Interviewer: How does a binder grip a helical surface where greasy side chains sit among positively charged arginines? That is the problem on this HTH AsnC-type domain-containing protein from an Acidobacteriota bacterium.

The target is: MAVELDDLDLRIVSLLIKEGRTPAAQIADQIGLSRPAVADRLEKLERQGVIRGTTAVVDPVALGNKITAFVAARGPTMSPTGWRKFRDLMQREEILEVHTVAGDDCFFIKVRTKSIAELNELVQMFTAFPMSLATRTTIVMQTHCEKVGGIDLGGEEAATR

The starting nanobody is: QVQLVESGGGLVQAGDSLRLACAASGINLFFYDVGWFRQAPGKEREYIARIVGMDGDTYYADSVKGRYTISRDNAKNTAYLQMNSLKPEDTANYYCAALPAFYPIRSRGRFSYWGQGTQVTVSS

The predicted pose of the binder on its target:
Amino acid sequence: MAVELDDLDLRIVSLLIKEGRTPAAQIADQIGLSRPAVADRLEKLERQGVIRGTTAVVDPVALGNKITAFVAARGPTMSPTGWRKFRDLMQREEILEVHTVAGDDCFFIKVRTKSIAELNELVQMFTAFPMSLATRTTIVMQTHCEKVGGIDLGGEEAATR
Amino acid sequence: QVQLVESGGGLVQAGDSLRLACAASGINLFFYDVGWFRQAPGKEREYIARIVGMDGDTYYADSVKGRYTISRDNAKNTAYLQMNSLKPEDTANYYCAALPAFYPIRSRGRFSYWGQGTQVTVSS
Repeated sequence: MAVELDDLDLRIVSLLIKEGRTPAAQIADQIGLSRPAVADRLEKLERQGVIRGTTAVVDPVALGNKITAFVAARGPTMSPTGWRKFRDLMQREEILEVHTVAGDDCFFIKVRTKSIAELNELVQMFTAFPMSLATRTTIVMQTHCEKVGGIDLGGEEAATR
Repeated sequence: QVQLVESGGGLVQAGDSLRLACAASGINLFFYDVGWFRQAPGKEREYIARIVGMDGDTYYADSVKGRYTISRDNAKNTAYLQMNSLKPEDTANYYCAALPAFYPIRSRGRFSYWGQGTQVTVSS
């Protein structure tokens, strides 16, 4: 079934995009619902996958993850064994995002590692048999903006100051 | 918008075959595990078949092993369940579901997308 969101659902999501730990009582007060009604809506939003979870946004450097890089990968075919390895690699903590992309590359992969040596080891896993992907790695010099929670869906940026 | 749409259900006689289809839009099924489930009236939902994303390994419940075959056509973005030697006890509503292999561990084991179901009725 298609996901159906009403205005109150969107306002709840908008609050949680800005502060993921907003308590249900505070949400209820701000949008004019009872606490049980907010709880029911939150359960629906999670069940339907609109809210996929809540997590801390952490400075990766504080955890020793000093290297951010993008790995563009391409290759004409992989064997079933190669695809199994690829799927297993996507589970590693260093792999943050994996995208199928248009253009000459097949995948665009965001990674974080503790060192260049670890980055090289990770890239070698993509290039080694059985995956045998061709890669091009771009190391990030500085991240100027990163929006983990997404775009405010309320549409009232000027009005919400 | 992600949709899974089952088709191919119907009324058949014992011993017949049917092929169910699960057509996907909004995702590339190649990168998903696809599961087939069935639920007879008054019974719990039963996991019956799974095809693993990318590598294509398959898994079957004992109740259907040897009679059912799950497959995938990547060009059509569609998974299939071939059901042979059908029995009256196979009568159920059949659902397909998709689970991304690369989502965080806490989503693991929970299928993210479900179809609406297609009814299979096997008369004796």

Designer: Nothing here is measured: structures and outcomes alike are computed predictions. Numbering runs sequentially along each chain, without an antibody scheme. The binding loops, CDR1 to CDR3, initially meet target W83, R84, F86, R87, M90 and F107.

Interviewer: In CDR1, F30 rests against target W83. How does F30→I alter the interaction?

Designer: The predicted interaction is diminished, and no reliable bound arrangement emerges. A branched side chain may fit the tryptophan less well than a flat ring.

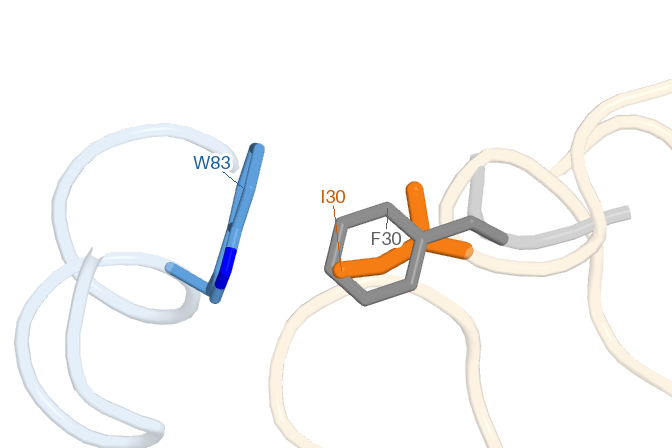
F30→I beside target W83, with the old side chain gray, the new one orange and the target's residues blue. Here and below, any dashes link polar atoms that lie close in one sampled model; some don't hold up in repeat predictions, and the text doesn't count them.

Interviewer: What is F30→M, at that same W83 contact, likely to do to binding?

Designer: Likely diminish it. The binder's placement is again uncertain, suggesting that a flexible, greasy chain cannot replace the ring either.

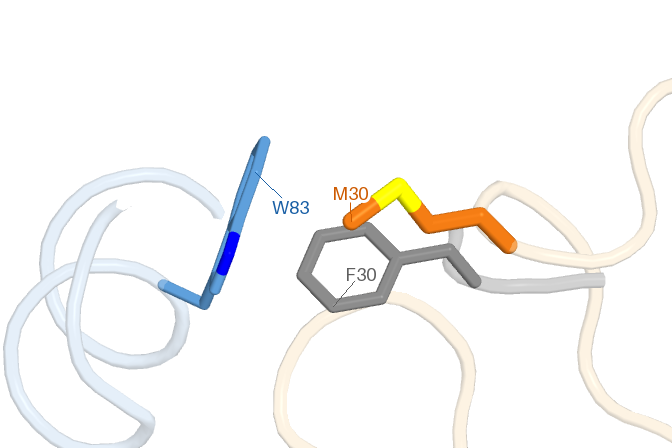
F30→M beside target W83.

Interviewer: V52 in CDR2 lies against target R87, and Y103 in CDR3 grazes target Q91. Does V52→A/Y103→V gain or lose affinity?

Designer: It is predicted to gain, and becomes the working design. A52 only brushes R87, and V103 brushes Q91. Binder D55 now meets target W83, while binder R108 approaches the like-charged R87. This trial alone cannot credit either change.

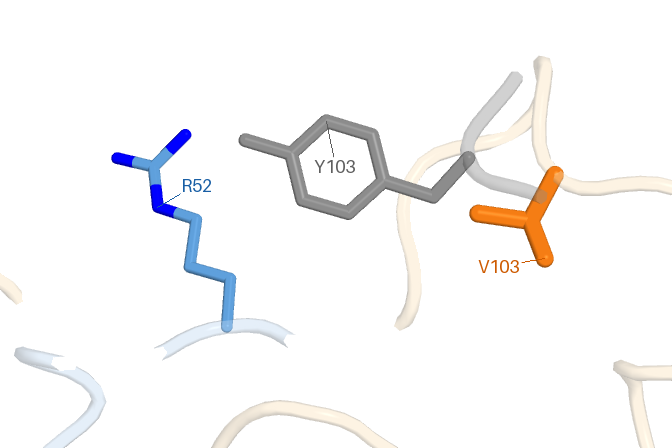
Y103→V with target R52.

Interviewer: If V103→Y, undoing the change beside Q91, were the only difference, would binding remain the same?

Designer: No, predicted binding decreases, so V103 stays. The tyrosine skims target R52, and binder D55 and A101 lose their packing on W83 and R87 respectively. The large ring may shift how the loops sit.

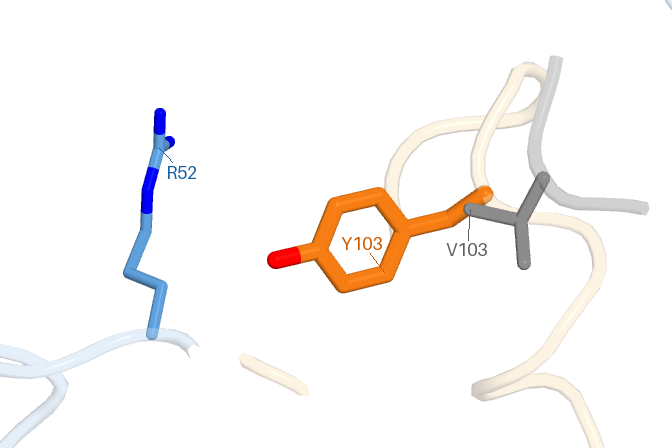
V103→Y with target R52.

Interviewer: How does V103→L, at the same glancing Q91 contact, compare with the working design?

Designer: Its predicted affinity matches closely. Leucine also just reaches Q91, so this position seems to accept either aliphatic side chain. Valine is kept.

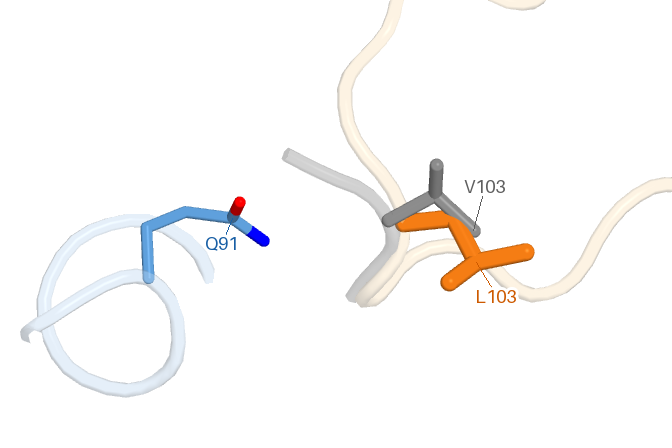
V103→L beside target Q91.

Interviewer: D33 in CDR1 currently forms a salt bridge with target R87. How does D33→Y alter the interaction?

Designer: The modelled interaction is enhanced, and Y33 is carried forward. It lies along R87 and hydrogen-bonds to both R87 and Q91. Binder A52 and F102 also close against R87, although F31 and D55 leave W83 and G53 loses a backbone hydrogen bond to R87. Enclosing the arginine while reaching Q91 apparently outweighs the lost charge pair.

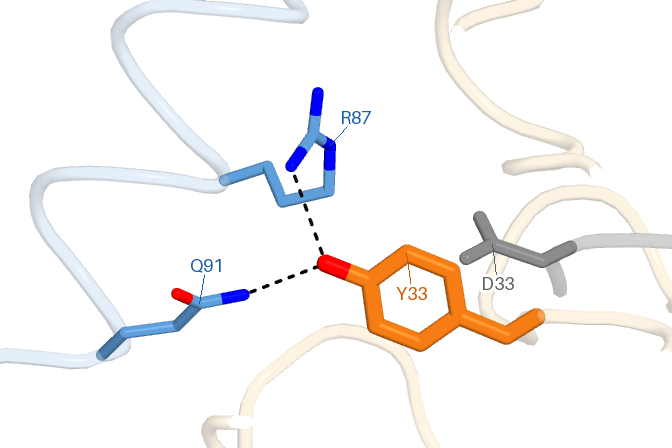
D33→Y with target R87 and Q91.

Interviewer: M54 in CDR2 nestles among target W83, F86 and R87. What is M54→S likely to do?

Designer: Greatly diminish predicted binding, leaving no dependable placement. Serine is probably too short and polar to fill the space methionine occupies.

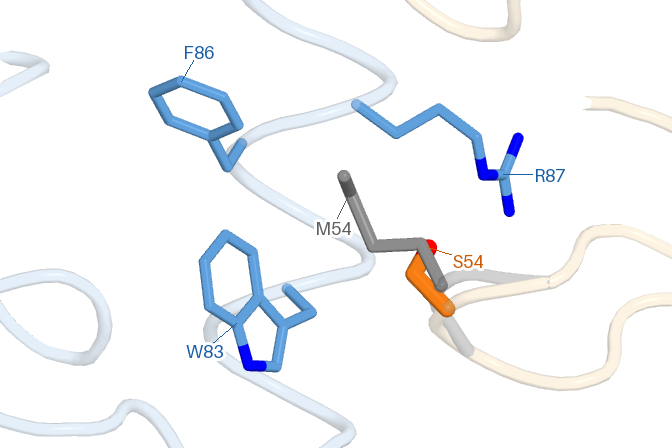
M54→S laid onto the earlier design's pose, with target W83, F86 and R87.

Interviewer: Binder A52 now sits against target R87. Does A52→V gain or lose affinity?

Designer: It is expected to gain, so valine returns to the working design. It also contacts R87, while binder D55 regains W83 and M54 loses F86. With Y33 present, the extra methyl groups may fit the arginine more snugly.

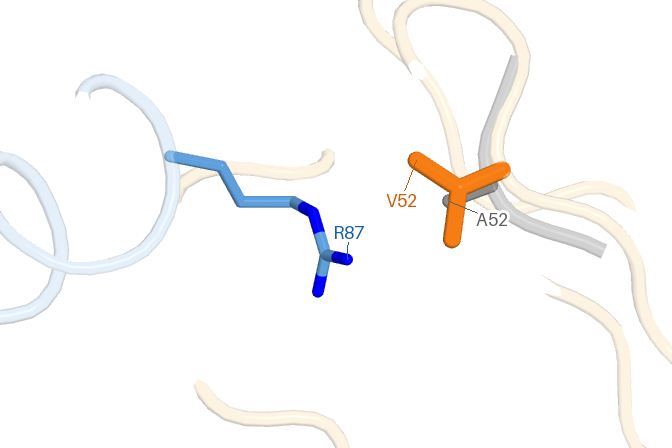
A52→V beside target R87.

Interviewer: In CDR2, D55 touches target W83 and R84 and forms a salt bridge with R87, while D57 pairs with R84. With D55→I/D57→H, would binding remain the same?

Designer: No, computed binding falls sharply, and no convincing complex forms. Removing both negative charges facing the arginines is a plausible cause, though the two changes cannot be separated.

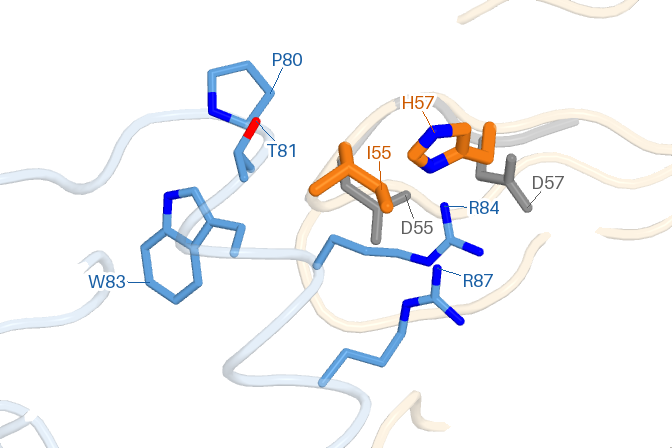
D55→I/D57→H laid onto the earlier design's pose, with target P80, T81, W83, R84 and R87.

Interviewer: P104 in CDR3 lightly touches target Q91. How does P104→V compare with the working design?

Designer: It falls short in predicted affinity. Valine keeps the light touch, but binder Y33 loses its packing against R87. Proline's rigidity may hold the loop in a shape that supports neighboring contacts.

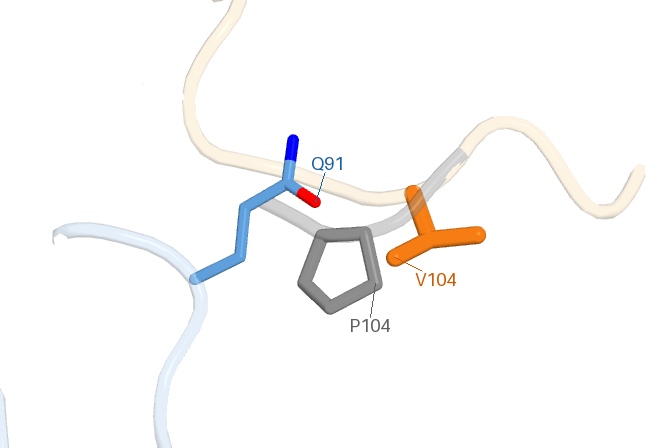
P104→V beside target Q91.

Interviewer: Binder D57 pairs with target R84, and V103 grazes Q91. How does D57→P/V103→F alter the interaction?

Designer: The predicted interaction is greatly diminished, with no trustworthy pose. Proline removes a charge and constrains the backbone, while phenylalanine puts a ring where tyrosine fares poorly. Either or both could be responsible.

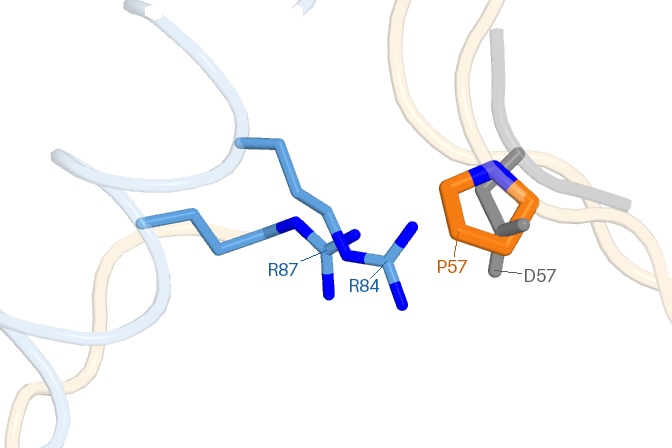
D57→P laid onto the earlier design's pose, with target R84 and R87.

Interviewer: Binder Y33 hydrogen-bonds to R87 and Q91, and D55 pairs with R87 beside W83 and R84. What is Y33→F/D55→V likely to do?

Designer: Diminish predicted binding severely. F33 hardly reaches R87, while V55 rests on target P80, W83 and R84. New backbone hydrogen bonds from binder F102 and I105 to Q91 do not compensate. Both changes take a polar partner from R87, which may explain their joint cost.

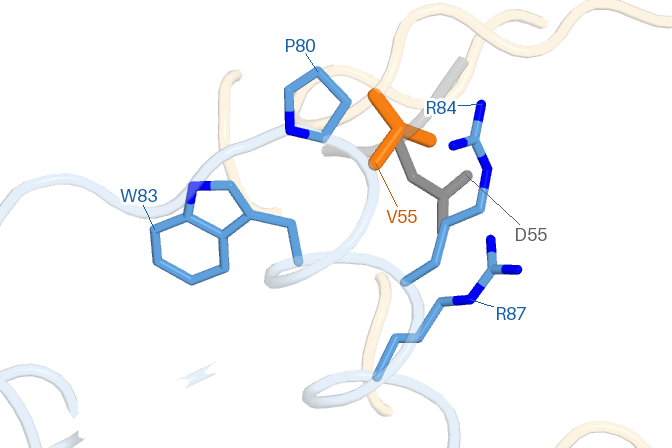
D55→V with target P80, W83, R84 and R87.

Interviewer: Binder F30 still leans on target W83. In the present working design, does F30→I gain or lose affinity?

Designer: It is predicted to lose a great deal. Isoleucine finds no lasting contact, and Y33 loses its packing on R87, although binder F31 moves against W83. The neighboring ring apparently cannot stand in for F30.

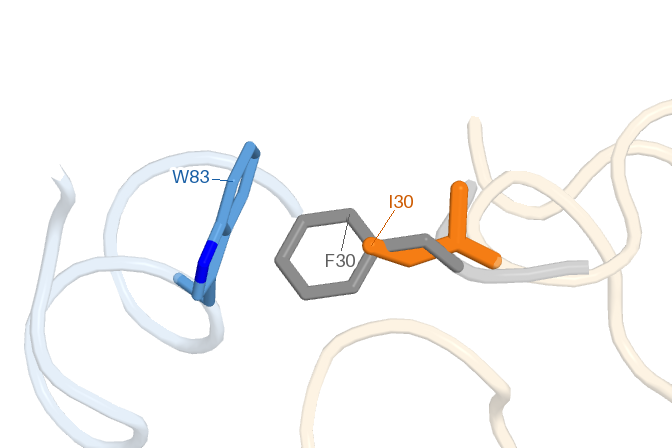
F30→I with target W83.

Interviewer: If Y33→T alone replaced the binder's ring at R87 and Q91, would binding remain the same?

Designer: No, modelled binding drops steeply. Threonine makes no consistent target contact, and binder D55 leaves W83 while gaining a salt bridge with R84. Threonine has a hydroxyl too, but probably lacks the reach to use it here.

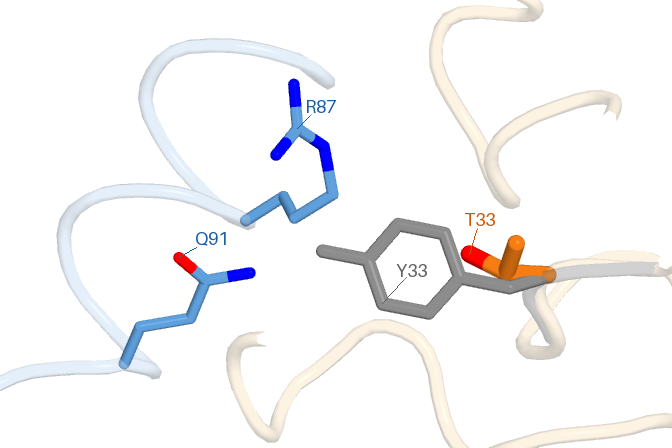
Y33→T with target R87 and Q91.

Interviewer: R110 in CDR3 has no persistent contact with the target. How does R110→N compare?

Designer: It outperforms the working design in predicted affinity and is kept. Asparagine has no persistent contact either, so the contacts do not explain the gain. Less positive charge approaching an arginine-rich surface is one possibility.

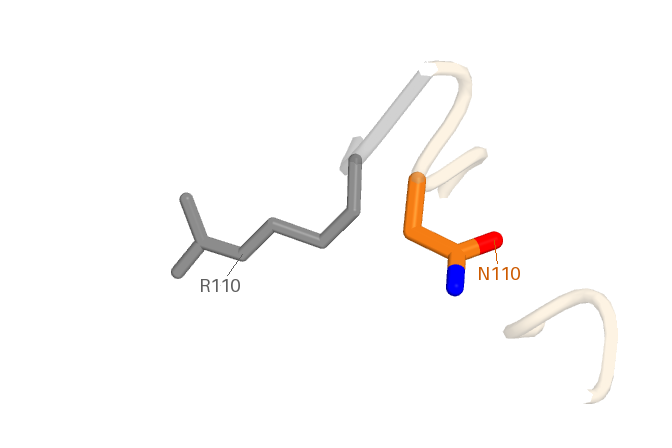
R110→N, with no target residue close enough to be drawn.

Interviewer: Binder V52 and A101 both lie against target R87, and the backbone of A101, in CDR3, hydrogen-bonds to Q91. How does V52→A/A101→I alter the interaction?

Designer: It leaves the predicted interaction essentially unaltered, and the pair is not adopted. Those contacts persist, and D55 adds a salt bridge with R84. More bulk at 101 might offset less at 52, but A101→I is not tested alone.

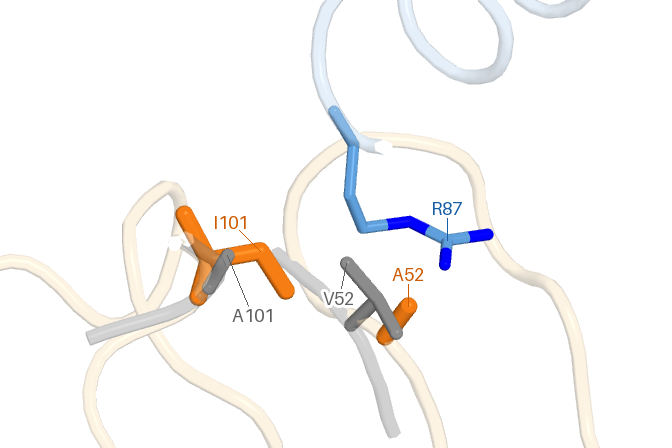
V52→A/A101→I around target R87.

Interviewer: Which design comes out best overall?

Designer: The one carrying D33→Y/Y103→V/R110→N. It is predicted to bind far better than the start, with moderate confidence in the modelled interface.

Its sequence is: QVQLVESGGGLVQAGDSLRLACAASGINLFFYYVGWFRQAPGKEREYIARIVGMDGDTYYADSVKGRYTISRDNAKNTAYLQMNSLKPEDTANYYCAALPAFVPIRSRGNFSYWGQGTQVTVSS

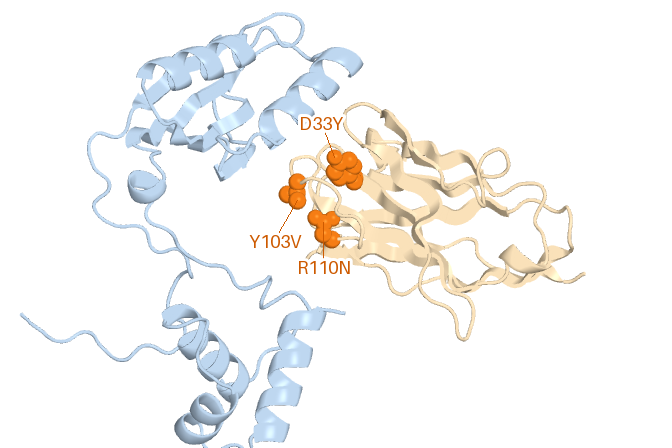
The whole final complex, with the target pale blue, the binder pale orange and side chains that differ from the start as orange spheres.

Interviewer: What does this target want from a binder?

Designer: The predictions favor surrounding target R87 with both polar and nonpolar partners. Binder Y33 hydrogen-bonds to it and to Q91, D55 supplies the opposite charge, and V52, M54, A101 and F102 enclose it. They also favor covering the adjacent greasy patch, with an aromatic ring at binder position 30 and a long hydrophobic side chain at 54 against W83. Binder F31 meets target F107, and F102 spans target F86, M90 and V98, though neither position is varied.

At the binder's edges, they favor valine or leucine over tyrosine at 103, proline over valine at 104, and asparagine over arginine at 110. They argue against aliphatic replacements at 30 and short polar side chains at 33 or 54. Keeping D55 and D57 also looks prudent, although the evidence for those acids comes only from paired changes.